# Variants of a minibinder against a Priestia DUF4825 domain-containing protein

Target sequence: MKKIYASLTLCTLLTCLSGCAYAPHNNLSAERVSASSIQHTSSKHEASVEEITNKLPGHVYLKGIAFQDTQKPYYLAINYAAINNQHTFEKSWTSVKTKRILLHNATILLSAVQNADSVHFTINTTVPQTITITRKELTDFYGIDLRNYNDVKQVWKEKFEGQQEKIEEFYDAHPITEMQ

Starting minibinder, 70 residues: MNLGFRFLFPPNDFSPEEMARYYRQMAAVVREVIREMNPDASEAEREAVFQRGLEQLAKDLLEAYRRDQQ

The predicted pose of the binder on its target:
């Protein structure tokens, strides 16, 4: 024997199933491995990613989180989709609201998740939307690495709350892509 | 290259159909990330990266399942 790991390698577990390659009984194992990985490596910000994302605007429509942390740049991938009513989902993800939500959520996530280099968003509107927002892009935009702010929520409030024109400036340089 | 993705938020109460849809959507997301990380690779090379990641995930899940049975 040997040690039972769950070790730090759980932080690096590969993800993603194609179609129905994994039968439902393996879904519990995937969830348990992910939870176990969080528990075993949860002395780190990875344990809090689910907590943070579940408290952010748009969380009602959160359908999945994946973290690629075995080869830089490290990607945090977030998937938003309708629950059971596409029309209601579409009303929550208009162009203006989507831009505000995604820049805000990337700001919070790249402040709190120390080892993420990028956040990839997928929004499953009728014409799907995607964008990757990188730590470098936000550092250039804010003038400082977001991990160095003491209160990033207050920074967001001061710089962007009620100021859609300033939010649009980011997307003028980093447009959302409509397609998959 | 072996990319690791971890699913951090699969709902516990999904039906089999909902879980299959979940994994199909997340597979599409992972393939997009692979494309962005490998812009000069062919689609065949990108798919090989994806399939190697899937094989490793399957091995890790089976190992975890066996440990939980003890």

The site on this DUF4825 domain-containing protein centres on the target strand K63 to Q68. Binder R6 and L8 pair with it through backbone hydrogen bonds, beside a target helix bearing E46 and E50. The binder's N-terminal loop meets target Q68, T70 and Q71, while its first helix lies across the sheet at target Y75, N79 and H120. All structures and outcomes here are computed predictions, and experiments might show different effects on binding.

The starting design is the first reference, and each variant is compared with the reference current at the time.

1. L8R, in the binder's strand, is about level with the reference by the score and is not kept. Arginine preserves the backbone bond to target I65 and the contact with E50, but gives up leucine's packing against V49 and I65. The binder also adopts a different pose, so the tie is hard to assign to local contacts.

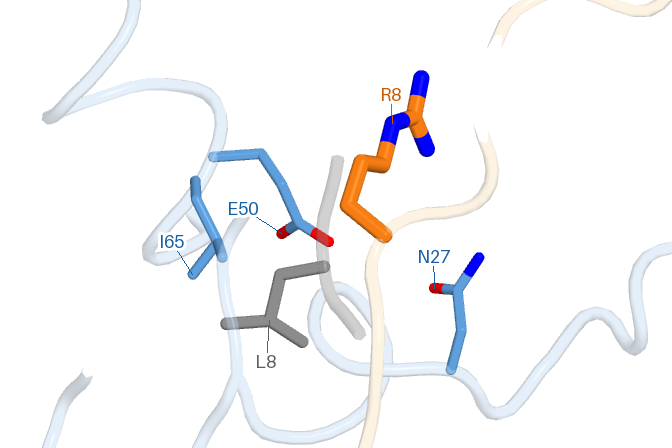
L8R near target N27, E50 and I65, with the old side chain gray, the new one orange and target residues blue. The close-ups each come from a single predicted structure, whose polar contacts are dashed; the text goes by what most predictions agree on, which may be fewer bonds.

2. D68R, in the second helix, makes the design far more likely to bind, by the model, and gives the new reference. Neither side chain touches the target steadily. As the pose shifts, binder F9 gains target K63 and G64, while binder R6 loses its salt bridge to target E46. The charge reversal may act indirectly, but the contacts do not show how.

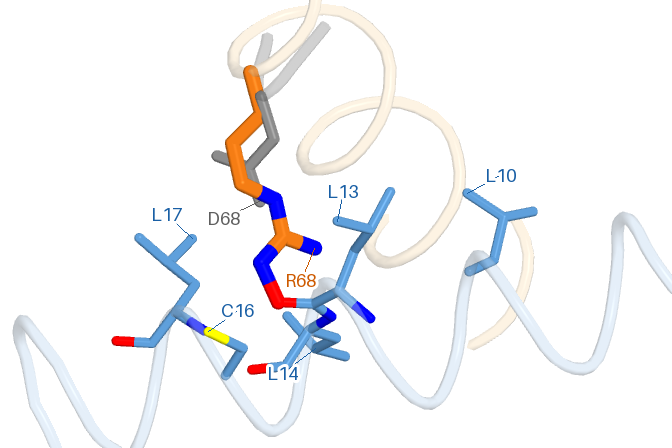
D68R with target L10, L13, L14, C16 and L17.

3. With L3E, in the N-terminal loop, the variant is far inferior by the score. Leucine rests against target Q68 and Q71, whereas the glutamate variant has no reliable pose. A charge that prefers water is probably a poor substitute for this nonpolar packing.

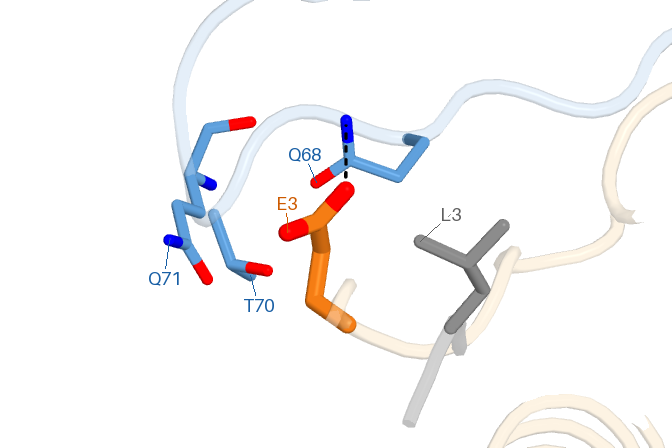
L3E beside target Q68, T70 and Q71.

4. E32N, in the first helix, leaves the design much less likely to bind, by the model. Both side chains contact target M179, but the pose moves, and binder Q25 parts from target N124 while binder E36 loses its hydrogen bond to target Y75. The shorter, neutral residue may seat the helix less well.

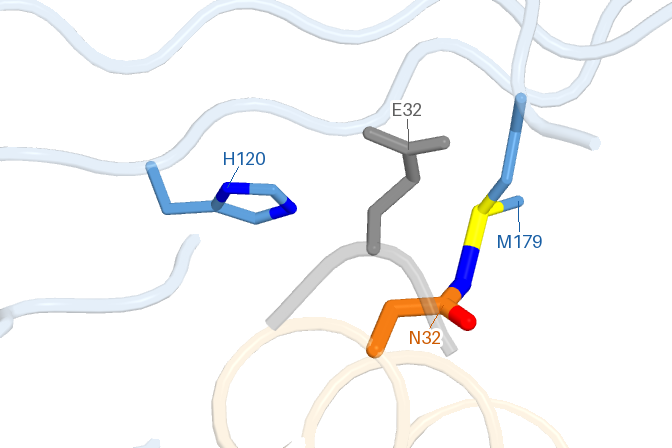
E32N with target H120 and M179.

5. R68L returns to the second helix and is far inferior by the score. Leucine finds a contact that arginine lacks, on target I38, and binder R6 regains its salt bridge to target E46. These gains do not explain the decline. Since arginine surpasses both aspartate and leucine, its advantage seems to go beyond removing a negative charge.

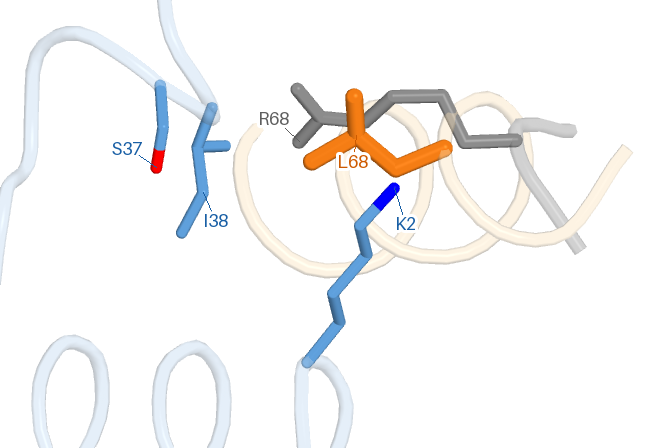
R68L with target K2, S37 and I38.

6. By the model, A28V in the first helix is far less likely to bind. Either residue only grazes target M179, but in the shifted pose binder F9 loses target L62, K63 and G64. Valine is bulkier and less suited to a helix than alanine, which may disturb the binder's fit.

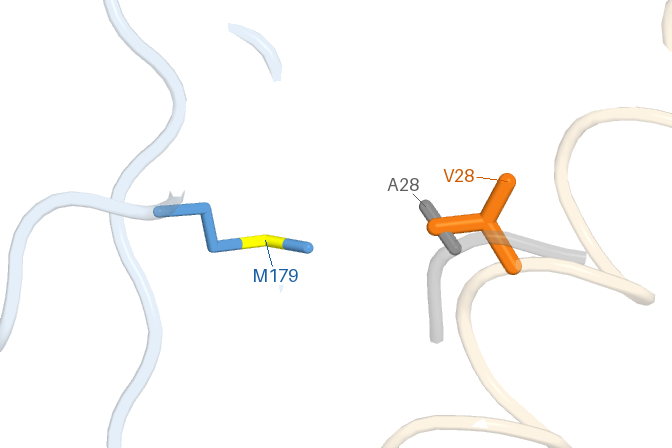
A28V next to target M179.

7. Y22Q, also in the first helix, is inferior by the score. Tyrosine lightly brushes target K63 and G64, and glutamine settles more firmly on K63. Contacts elsewhere are both gained and lost as the pose moves, leaving no clear cause.

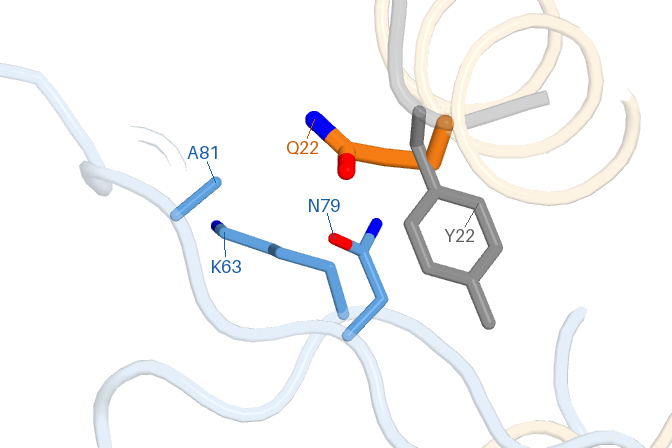
Y22Q with target K63, N79 and A81.

8. The first-helix edit M26E yields a variant far less likely to bind, by the model. Methionine lies on the sheet at target G64 and N79, and with glutamate the binder cannot be placed with confidence. A flexible nonpolar chain plausibly fills the space over the glycine, where a carboxylate would be costly to bury.

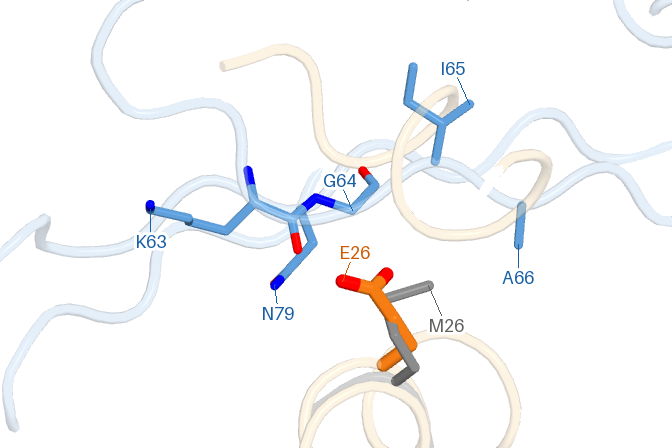
M26E with target K63, G64, I65, A66 and N79.

9. L8A, in the strand, is far inferior by the score. Leucine packs against target V49 and I65, while alanine gives no dependable pose. Alanine could in principle make the same backbone bond, so the pairing appears to need support from a larger side chain.

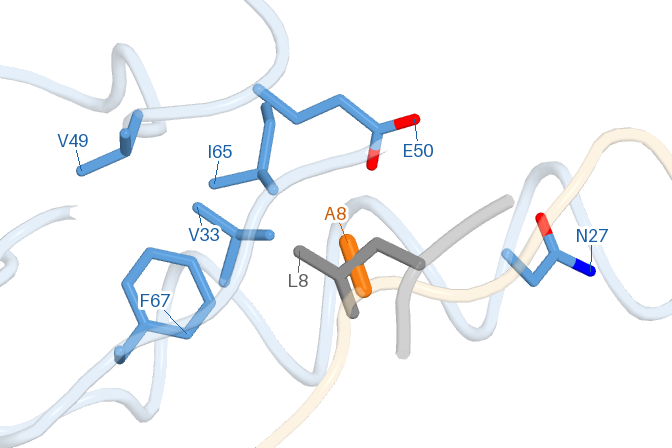
L8A among target N27, V33, V49, E50, I65 and F67.

10. F5Y, in the N-terminal loop, is much less likely to bind, by the model. Phenylalanine leans on target Q68, and adding a hydroxyl leaves the complex poorly defined. The position may lack room or a hydrogen-bond partner for that group.

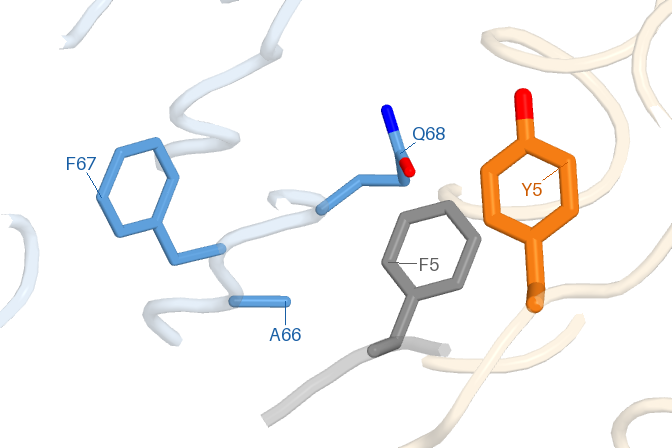
F5Y with target A66, F67 and Q68.

11. By the score, Y65D in the second helix is far inferior. Tyrosine makes no persistent target contact, yet the aspartate variant has no trustworthy pose. The loss may arise within the binder, since aspartate removes an aromatic ring and is a poor helix former.

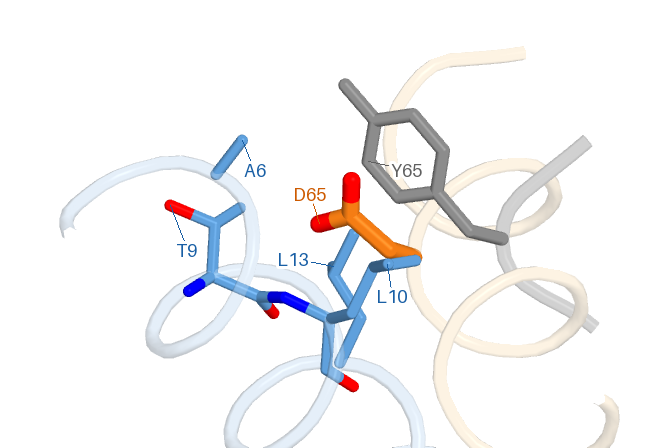
Y65D with target A6, T9, L10 and L13.

12. L8R, now on a reference carrying D68R, is far more likely to bind, by the model, and is carried forward. Arginine keeps the backbone bond to target I65, trades packing on V49 and I65 for E46 and F67, and forms a salt bridge with E46. Its long, positive side chain seems well matched to the acidic helix. The same edit makes no such bridge in variant 1, which suggests that its value depends on the surrounding sequence and pose.

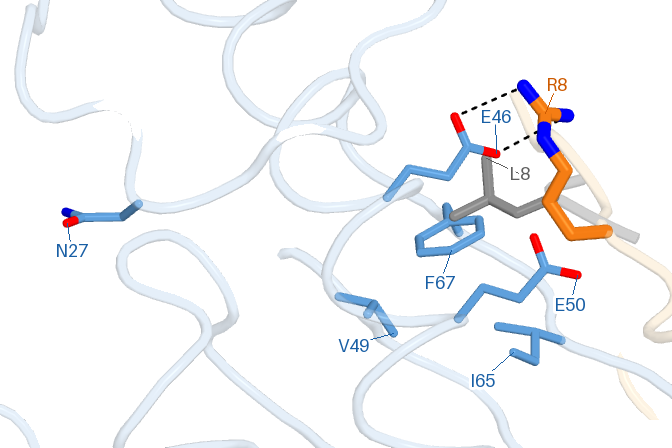
L8R among target N27, E46, V49, E50, I65 and F67.

13. P11G, in the loop after the strand, is superior by the score and joins the reference. Proline has no lasting target contact, and glycine only just reaches target L62. The larger changes are nearby: binder P10 gains target E50 and G64, and binder R8 gains target A47, although binder R6 loses its salt bridge to target D69. A freer backbone may let the neighbours settle closer.

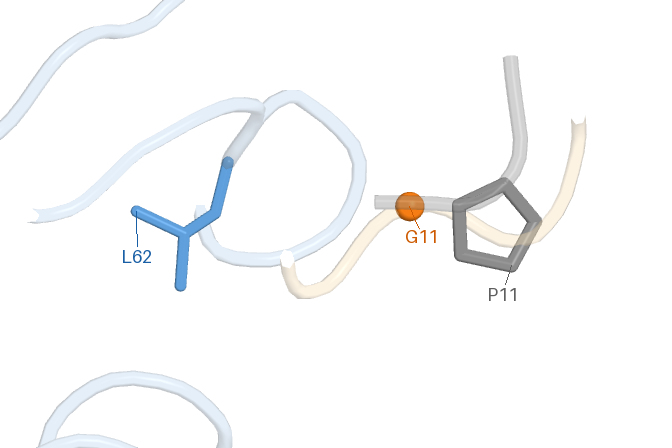
P11G beside target L62.

14. F7I makes the design less likely to bind, by the model. Both residues pack from the strand onto target A66, but binder P10 loses target G64. A flat ring may cover the small alanine better than a branched chain does.

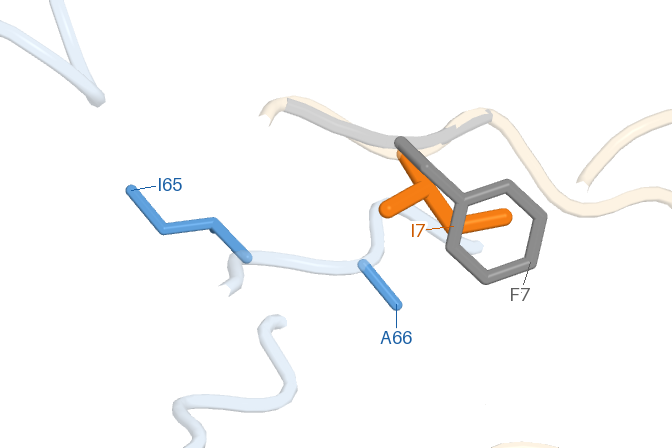
F7I with target I65 and A66.

15. G4R, in the N-terminal loop, is far inferior by the score. Arginine retains the backbone bond to target T70 and adds packing there. However, binder N2 loses its backbone bonds to target T70 and Q71, and binder R8 leaves target A47. Glycine probably permits a loop shape that a large side chain distorts.

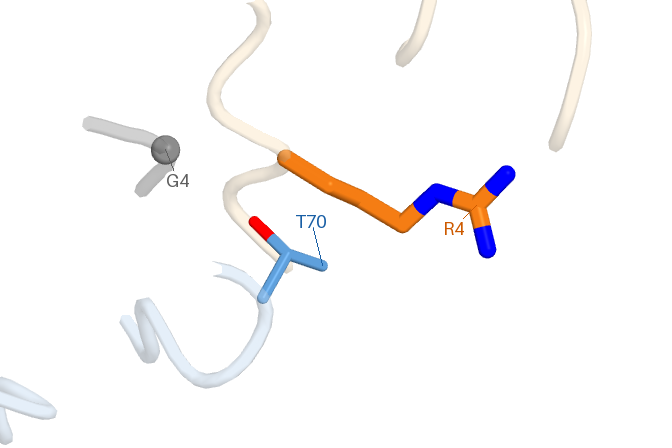
G4R next to target T70.

16. Y23F, in the first helix, is about as likely to bind as the reference, by the model, and is not kept. Neither ring engages the target consistently, and a new contact between binder E32 and target H120 brings no evident benefit. The hydroxyl appears dispensable.

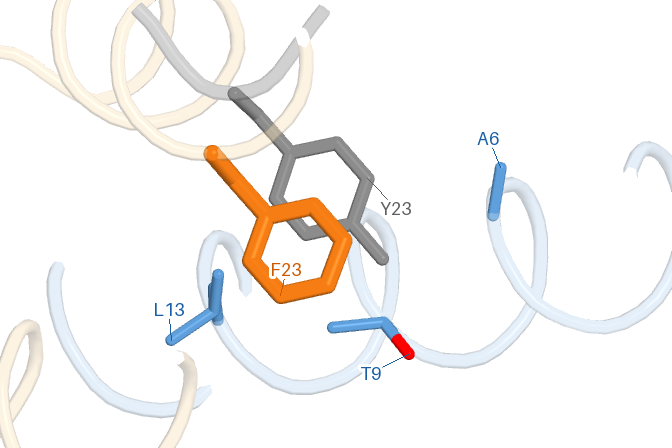
Y23F with target A6, T9 and L13.

The best design is variant 13, which combines D68R, L8R and P11G. It is far superior to the start by the score, and its interface is predicted with confidence.

Final sequence: MNLGFRFRFPGNDFSPEEMARYYRQMAAVVREVIREMNPDASEAEREAVFQRGLEQLAKDLLEAYRRRQQ

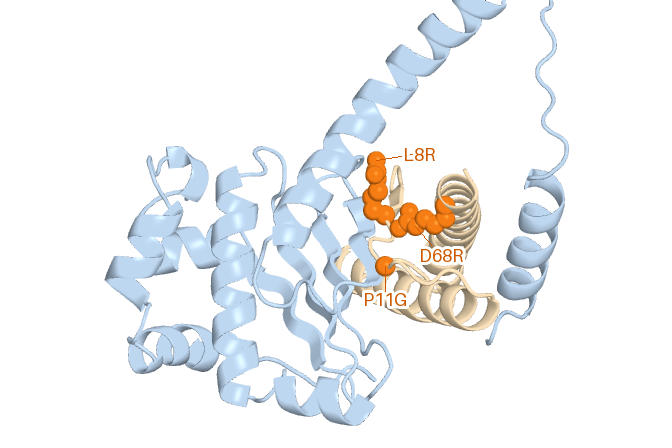
The final complex, with the target pale blue, the binder pale orange and side chains that differ from the start as orange spheres.

The predictions favor a binder strand paired with target I65 and F67, with phenylalanine at position 7 over target A66. Arginine suits position 8 when the pose lets it bridge to the target's acidic helix, where it finally engages both E46 and E50. Glycine at 11 appears to help binder P10 pack nearby. In the N-terminal loop, binder L3, G4 and F5 are preferred along target Q68 to Q71. On the first helix, nonpolar M26, V33 and M37 cover the target's sheet, while binder Q25 and E36 supply hydrogen bonds. Arginine at 68 is favored despite having no steady contact.

The predictions disfavor acidic residues at binder positions 3, 26 and 65, added bulk at 4, 5 and 28, alanine at 8, and the amide replacements tried at 22 and 32. An extra contact at the edited residue is a poor guide here unless the rest of the modelled interface also holds.